# Fitting a nanobody to a LytTR family domain

A surface that mixes exposed hydrophobic side chains with charges and backbone polar groups poses a chemical problem: a binder has to cover the greasy parts while replacing the hydrogen bonds that the polar parts make with water. Here that surface belongs to a LytTR family DNA-binding domain-containing protein from Telluribacter, and the binder is a nanobody.

Target sequence: MHLYPSVSTPKVPSVHVGAHTHVNPNTIVRMVALRNYTQLFFTDRKSFIVSRTLKYLEETLQPYGNFVRINRHESVNELYVKKCLKSGVVILRDESRIVPSRRRAKKTFEYFNGVQRLY

Starting nanobody: EVQLVESGGGLVQPGGSLRLSCTASGMVSDILKMGWYRQAPGNQRELAATITSWGRTYYADSVKGRFTISRDKNTVYLQMNSLKPEDTAVYYCHLLRLLSGLPSGEYWGQGTQVTVSS

A model of the two together, with the target as the first chain:
Amino acid sequence: MHLYPSVSTPKVPSVHVGAHTHVNPNTIVRMVALRNYTQLFFTDRKSFIVSRTLKYLEETLQPYGNFVRINRHESVNELYVKKCLKSGVVILRDESRIVPSRRRAKKTFEYFNGVQRLY
Amino acid sequence: EVQLVESGGGLVQPGGSLRLSCTASGMVSDILKMGWYRQAPGNQRELAATITSWGRTYYADSVKGRFTISRDKNTVYLQMNSLKPEDTAVYYCHLLRLLSGLPSGEYWGQGTQVTVSS
Repeated sequence: MHLYPSVSTPKVPSVHVGAHTHVNPNTIVRMVALRNYTQLFFTDRKSFIVSRTLKYLEETLQPYGNFVRINRHESVNELYVKKCLKSGVVILRDESRIVPSRRRAKKTFEYFNGVQRLY
Repeated sequence: EVQLVESGGGLVQPGGSLRLSCTASGMVSDILKMGWYRQAPGNQRELAATITSWGRTYYADSVKGRFTISRDKNTVYLQMNSLKPEDTAVYYCHLLRLLSGLPSGEYWGQGTQVTVSS
């Protein structure tokens, strides 16, 4: 029997982030608010800017559950967090540092250190 | 390379329970996330549940309170309680790991059928 399958390889659903662009949420490293725009940073493509607010994008991406707001203008994908210091400072896998707002510092630390990490 | 072996699917009556399991075999290191996606005929694949290397669990609204994801080493489980006919789908195990320091190692199981029918 020779069936001609139309699509056999499953993929993570792409999410529309604006600018007629759909992306795999796992490839988003962080999102940075720039006044009325948000810049999205990726592992596998050049960053780009969309005319959606950071809050809107967080809500759109919430079902995928990987994004954490660190301060008023920046959300990170927890998959790319290497560690979180007791101060709440988040160290990404590329060694960049994201400083939490004062109100978020304790909650940020507890978010990354309040559960047993899986390896 | 990494291979995902799923089990636990089957036919169950509404209100019943099933437990899916998925074991990653082969050389598996630096797992960032494991999870379950599901696809009913004619529909797009959708997230059901994931668990990250930070121990965080995430659920689709349609399954919250009824499904529980857990992980033990290289095995991820999905406990599905209070099953409804709309949960009928092929359930796919998903694994994301680091490759060359990037979260680009994405793997899928072949799927296990869950059918909820009287």

Numbering is sequential along each chain, without an antibody scheme. All structures and effects come from comparing computer predictions, and none is measured. Each mutant is built on and compared with the template, meaning the best design so far.

At the start, the nanobody's CDR1 and CDR2 meet the target's helical Glu78 and Leu79, CDR3 reaches target Tyr80 and Arg93, and the framework covers target Pro10 to Pro13.

## Leu32Val/Ser104Gln

This mutant is expected to be a stronger binder and becomes the template. In CDR1, Leu32 only grazes target Leu79 and Arg93, whereas the shorter, branched valine rests against Leu79. In CDR3, Gln104 brushes target Thr43 and Leu102 gains contact with target Tyr80. Better hydrophobic fit may explain the gain, though the substitutions cannot be separated.

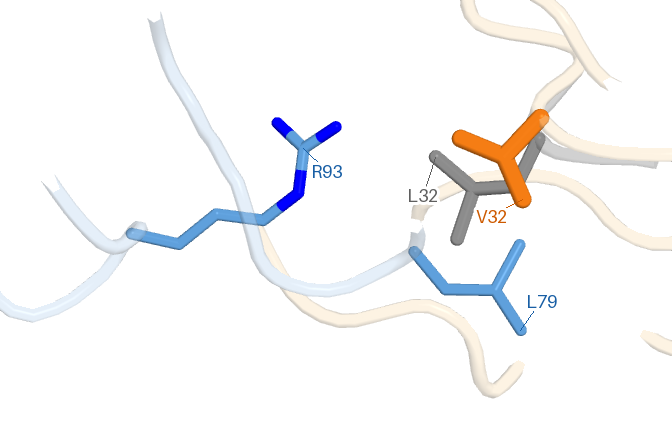
Leu32Val beside target Leu79 and Arg93, with the old side chain gray, the new one orange and target residues blue. Here and below, any dashes link polar atoms that lie close in one sampled model; the text follows the consensus of the predictions, so the two can differ.

## Trp54Phe/Leu98Pro

The pair is predicted to be severely damaging, so the template stays. Trp54 in CDR2 hydrogen bonds to the target's Glu78 backbone and lies against Val81, Lys82, Phe112 and Arg117. Phenylalanine lacks the indole NH, while proline may distort CDR3 where Leu98 meets target Arg93. The mutant cannot be placed reliably, so both explanations are tentative.

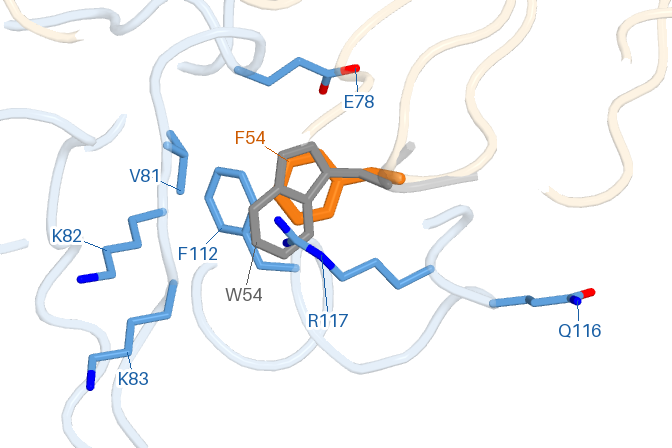
Trp54Phe with target Glu78, Val81, Phe112 and Arg117.

## Trp54Asn/Leu102Val

A much weaker binder is expected, and neither substitution is kept. Asn54 hardly reaches target Glu78, Val102 loses target Tyr80, and the nanobody's Thr52 also lets go of Glu78. A small amide probably cannot replace the indole's broad surface.

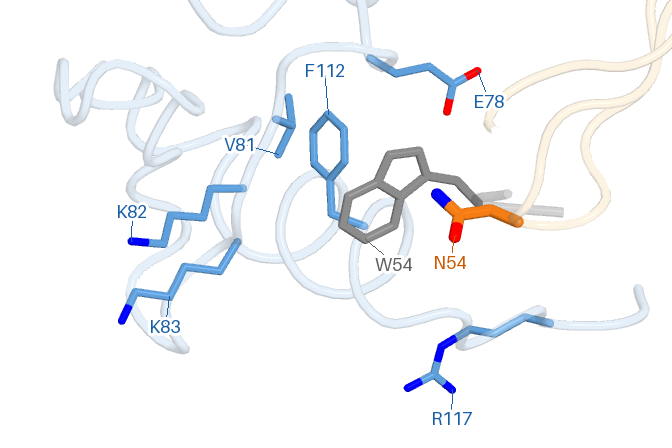
Trp54Asn with target Glu78, Val81 and Phe112.

## Tyr58Asn/Gly105Val

These substitutions are predicted to be advantageous, and both enter the template. Tyr58 in CDR2 touches target Asn66 and hydrogen bonds to target Tyr111; asparagine sits against target Pro63 instead. CDR2 loses contact with target Arg117 and Leu118, while Thr52 gains target Leu79 and Leu98 gains target Tyr80. Position 105 has no lasting contact either way, so a resettled CDR2 is the likelier cause.

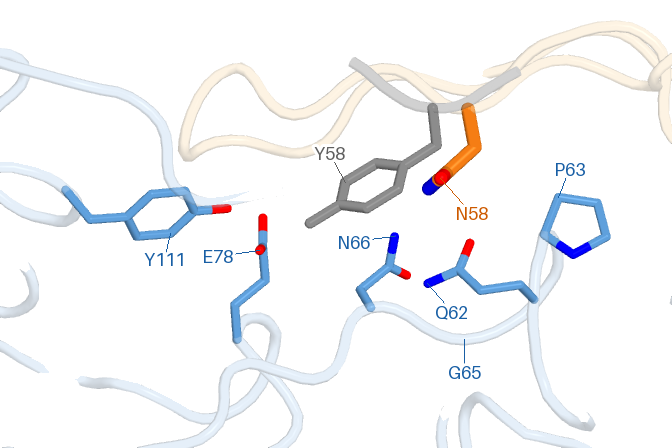
Tyr58Asn with target Pro63, Asn66 and Tyr111.

## Lys33Gln/Leu96Val/Leu98Ile/Pro103Arg

The combination is expected to bind more strongly and is carried forward whole. Gln33 in CDR1 retains the lysine's hydrogen bond to target Asn66 and contact with Leu79, but drops its bonds to Asn26 and the Tyr64 backbone. In CDR3, Val96 eases away from target Asn26, Ile98 still covers target Tyr80 and Arg93, and Arg103 skims target Thr43. The benefit may be indirect, since framework Tyr37 now meets target Tyr64 and Leu102 meets target Val29.

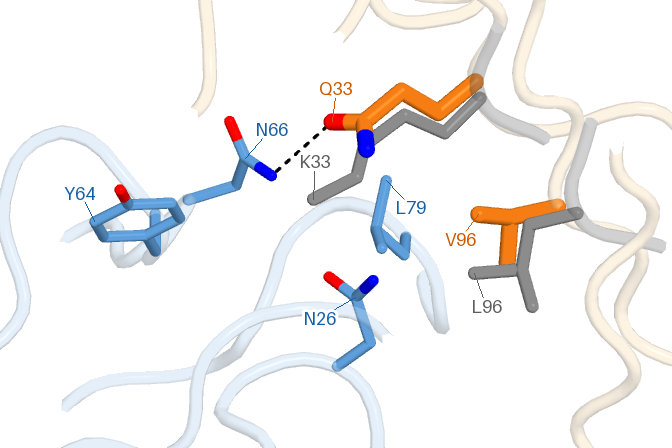
Lys33Gln and Leu96Val with target Asn26, Tyr64, Asn66 and Leu79.

## Val32Ile/Gln104Ala

Here the prediction is a weaker binder, and the template stands. Ile32 touches target Tyr80 as well as Leu79, and Ala104 exchanges target Asn26 for Tyr80. However, the bond from Gln33 to target Asn66 disappears, as do framework contacts with target Pro63 and Tyr64. Extra bulk at 32 may nudge the nanobody off that loop.

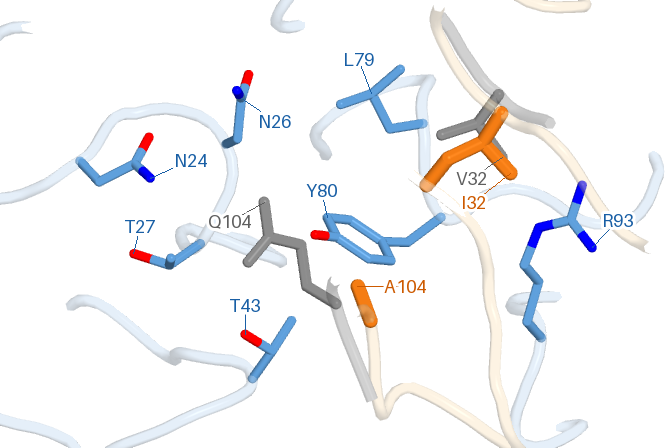
Val32Ile and Gln104Ala with target Asn26, Leu79 and Tyr80.

## Ser53Leu/Leu102Glu

Both together are predicted to be tolerated, with no gain to carry forward. Leu53 in CDR2, like serine, makes only glancing contacts. Glu102 gives up the leucine's contacts with target Val29, Thr43 and Tyr80. It hydrogen bonds to the target's Asp94 backbone but sits near that residue's negative charge. New contacts, including Ile98 against target Leu79, may offset the losses.

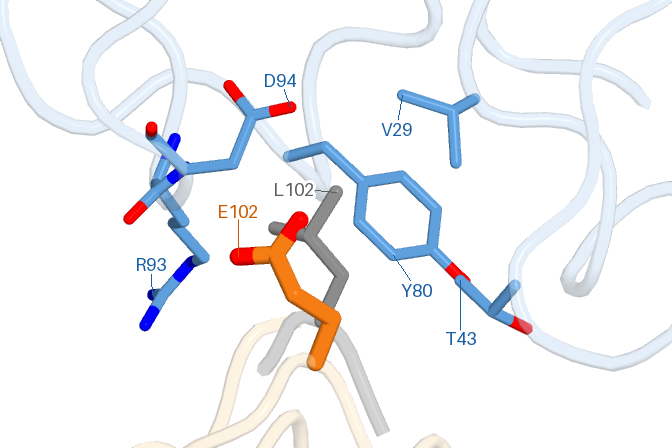
Leu102Glu with target Val29, Tyr80, Arg93 and Asp94.

## Ile31Leu/Gln104Leu

Expected binding is about the same, so the template is retained. Position 31 in CDR1 loses only a faint touch on target Tyr119. Leu104 keeps target Asn26 and adds Thr27, suggesting that the glutamine's amide is dispensable.

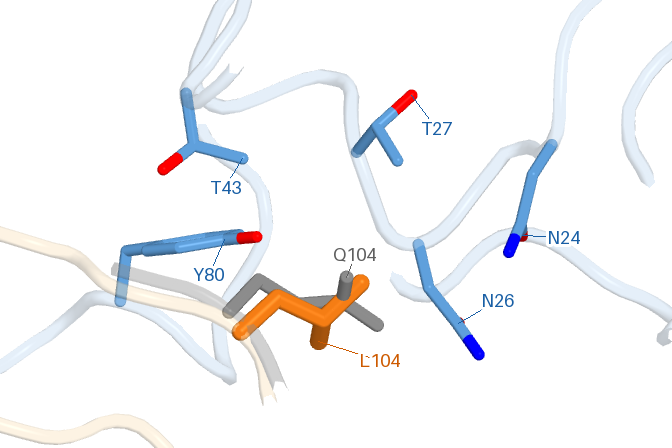
Gln104Leu with target Asn26 and Thr27.

## Thr52Ser/Arg97Lys/Gln104Ser/Val105Gly

This set is predicted to be neutral and is left aside. Ser52 preserves the hydrogen bond to target Glu78 without threonine's packing on Glu78 and Leu79, so the hydroxyl may be what counts. Ser104 trades target Asn26 for a hydrogen bond to Tyr80. Positions 97 and 105 stay clear of the target.

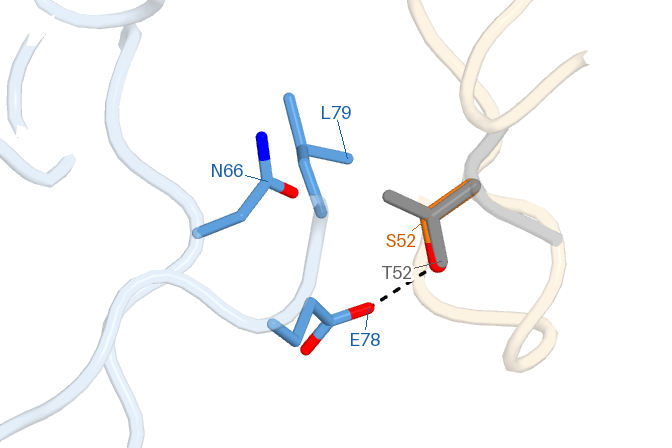
Thr52Ser with target Glu78 and Leu79.

## Asn58Asp/Val96Arg

The mutant is expected to be a far weaker binder and is dropped. In the template, Asn58 rests on target Pro63 and hydrogen bonds to Asn66. Aspartate, similar in shape but charged and without an NH2 donor, holds neither. Arg96 only skims target Asn26 and Leu79. The whole nanobody shifts, and Gln33 and Tyr37 lose target Asn66 and Tyr64. Either new charge could be responsible.

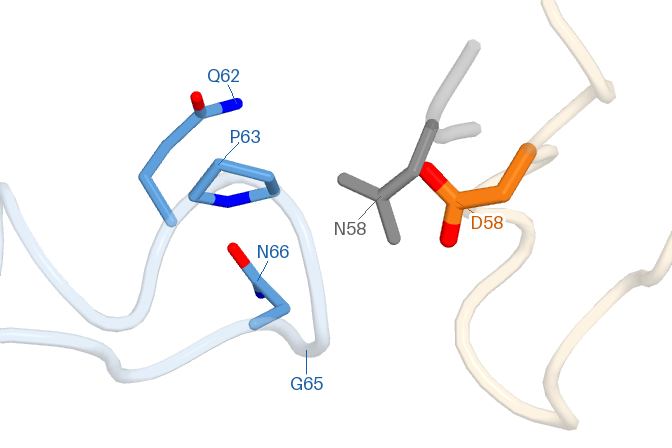
Asn58Asp with target Pro63 and Asn66.

## Ile31Val/Ser53Arg

Predicted binding hardly changes, and the template remains. Val31 is out of contact. Arg53 hydrogen bonds to the target's Val81 backbone and pairs its own backbone with that of target Leu118. Repulsion from target Arg93 and Arg117 plausibly cancels these gains.

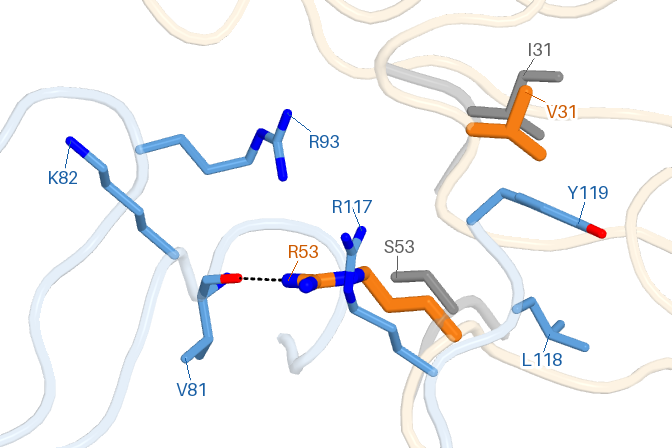
Ile31Val and Ser53Arg with target Val81, Arg93, Arg117 and Leu118.

## Val32Asn/Ser53Asp/Arg56Met/Gly101Trp

These changes are predicted to be highly damaging, and none is adopted. Arg56 in CDR2 forms a salt bridge with target Glu78 and hydrogen bonds to the target's Gly65 and Phe67 backbone. Methionine can do neither, and lies against target Glu78, Tyr111 and Val115. Polar Asn32 loosens from target Leu79, and Trp101 finds no partner. Asp53 gains salt bridges to target Arg93 and Arg117, apparently too little compensation.

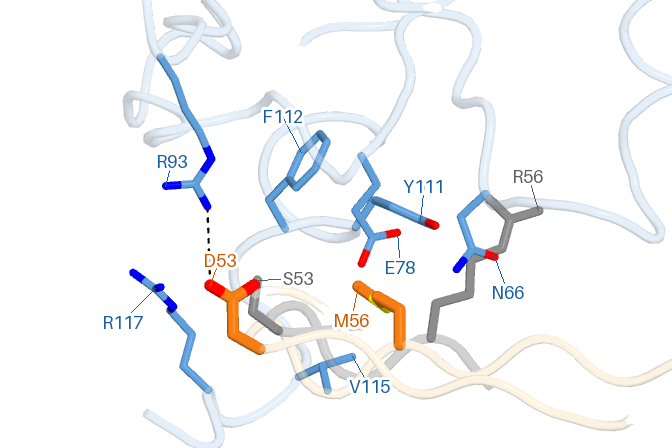
Ser53Asp and Arg56Met with target Glu78, Arg93, Tyr111 and Arg117.

## Asn58Ser/Tyr59Thr

A weaker binder is expected, leaving the template in place. Ser58 hydrogen bonds to the target's Pro63 backbone but loses Asn66, and Thr59 loses the tyrosine's light touch on Pro63. Arg56 moves toward target Tyr111 as the framework releases target Pro63 and Tyr64. Serine may be too short to secure this loop.

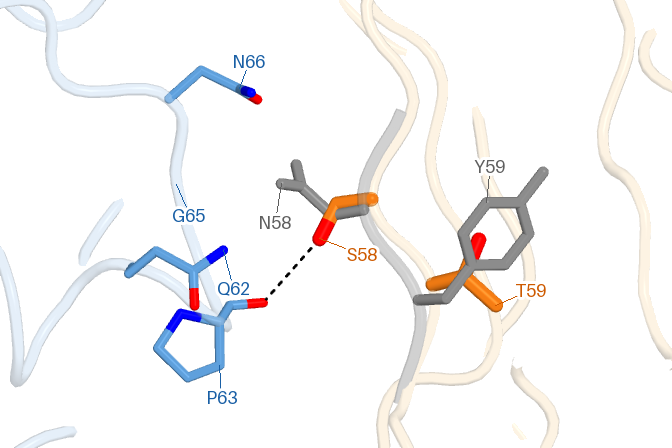
Asn58Ser and Tyr59Thr with target Pro63 and Asn66.

## Val32Leu/Gln104Thr

This pair is predicted to be damaging and is not kept. Leu32 still meets target Leu79, and Thr104 moves from target Asn26 to Tyr80. As with Ile32, Gln33 loses target Asn66 and Tyr37 loses target Tyr64. Since position 104 accepts leucine and serine in other mutants, size at 32 is the likelier problem.

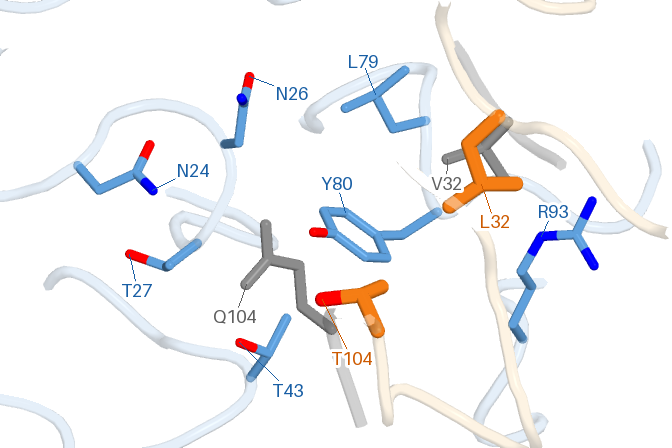
Val32Leu and Gln104Thr with target Asn26, Leu79 and Tyr80.

## Gln104Ser/Val105Ser

The serines are predicted to be tolerated, without displacing the template. Ser104 again hydrogen bonds to target Tyr80, while the nanobody's Glu106 takes up packing on target Asn26. Ser105, like valine, has no stable contact.

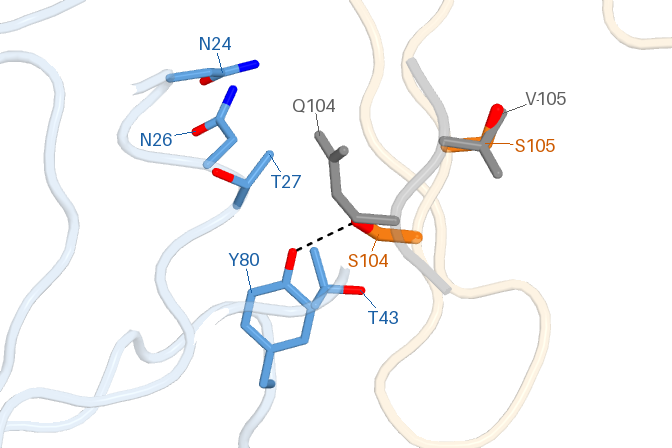
Gln104Ser and Val105Ser with target Asn26 and Tyr80.

## Asn58Tyr/Ile98Leu/Gln104Thr/Val105Gly

This mutant is expected to be a much weaker binder, so the template is unchanged. Tyr58 leaves target Pro63 and hydrogen bonds to target Glu78 and Tyr111. Arg56 loses target Asn66 and the Phe67 backbone, and Tyr37 loses target Tyr64. Leu98 keeps the isoleucine's partners, Thr104 lies on target Tyr80, and Gly105 makes no contact. The tyrosine ring may crowd Arg56, though it is not tested alone.

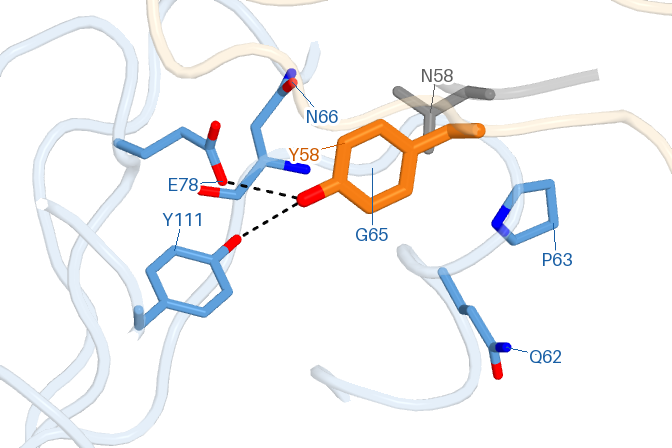
Asn58Tyr with target Pro63, Asn66, Glu78 and Tyr111.

## What this target wants from a binder

The best design carries Leu32Val/Lys33Gln/Tyr58Asn/Leu96Val/Leu98Ile/Pro103Arg/Ser104Gln/Gly105Val. It is expected to be a much stronger binder than the start, and its interface is modelled with confidence.

Final nanobody: EVQLVESGGGLVQPGGSLRLSCTASGMVSDIVQMGWYRQAPGNQRELAATITSWGRTNYADSVKGRFTISRDKNTVYLQMNSLKPEDTAVYYCHLVRILSGLRQVEYWGQGTQVTVSS

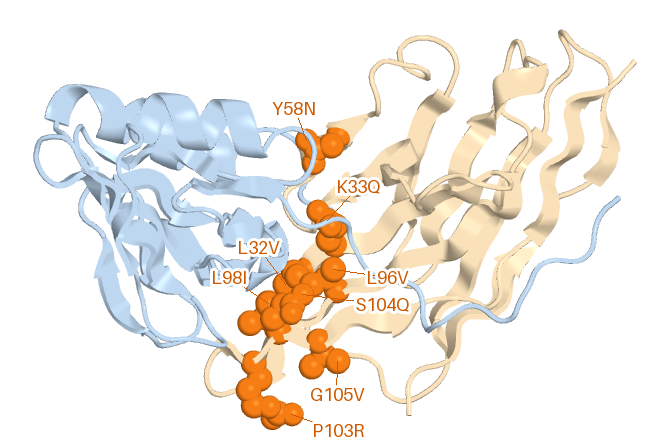
The final complex, with the target pale blue, the nanobody pale orange and side chains that differ from the start as orange spheres.

The predictions favor surrounding target Glu78 with a hydroxyl at nanobody position 52, tryptophan at 54 and arginine at 56. They also favor neutral amides at 33 and 58 for target Asn66, with framework Tyr37 and Leu47 against the target's Pro63 to Tyr64 stretch. Compact Val32 suits target Leu79, Ile98 covers target Tyr80 and Arg93, and framework Trp108 holds target Pro10 and Val12.

Nanobody positions 31, 53, 104 and 105 appear permissive. The changes to avoid are replacing Trp54 or Arg56, putting a larger or polar residue at 32, and exchanging Asn58 for aspartate, serine or tyrosine, although each is seen only alongside other substitutions. New salt bridges or hydrogen bonds elsewhere are not predicted to make up for losing hold of the target's Pro63 to Asn66 loop.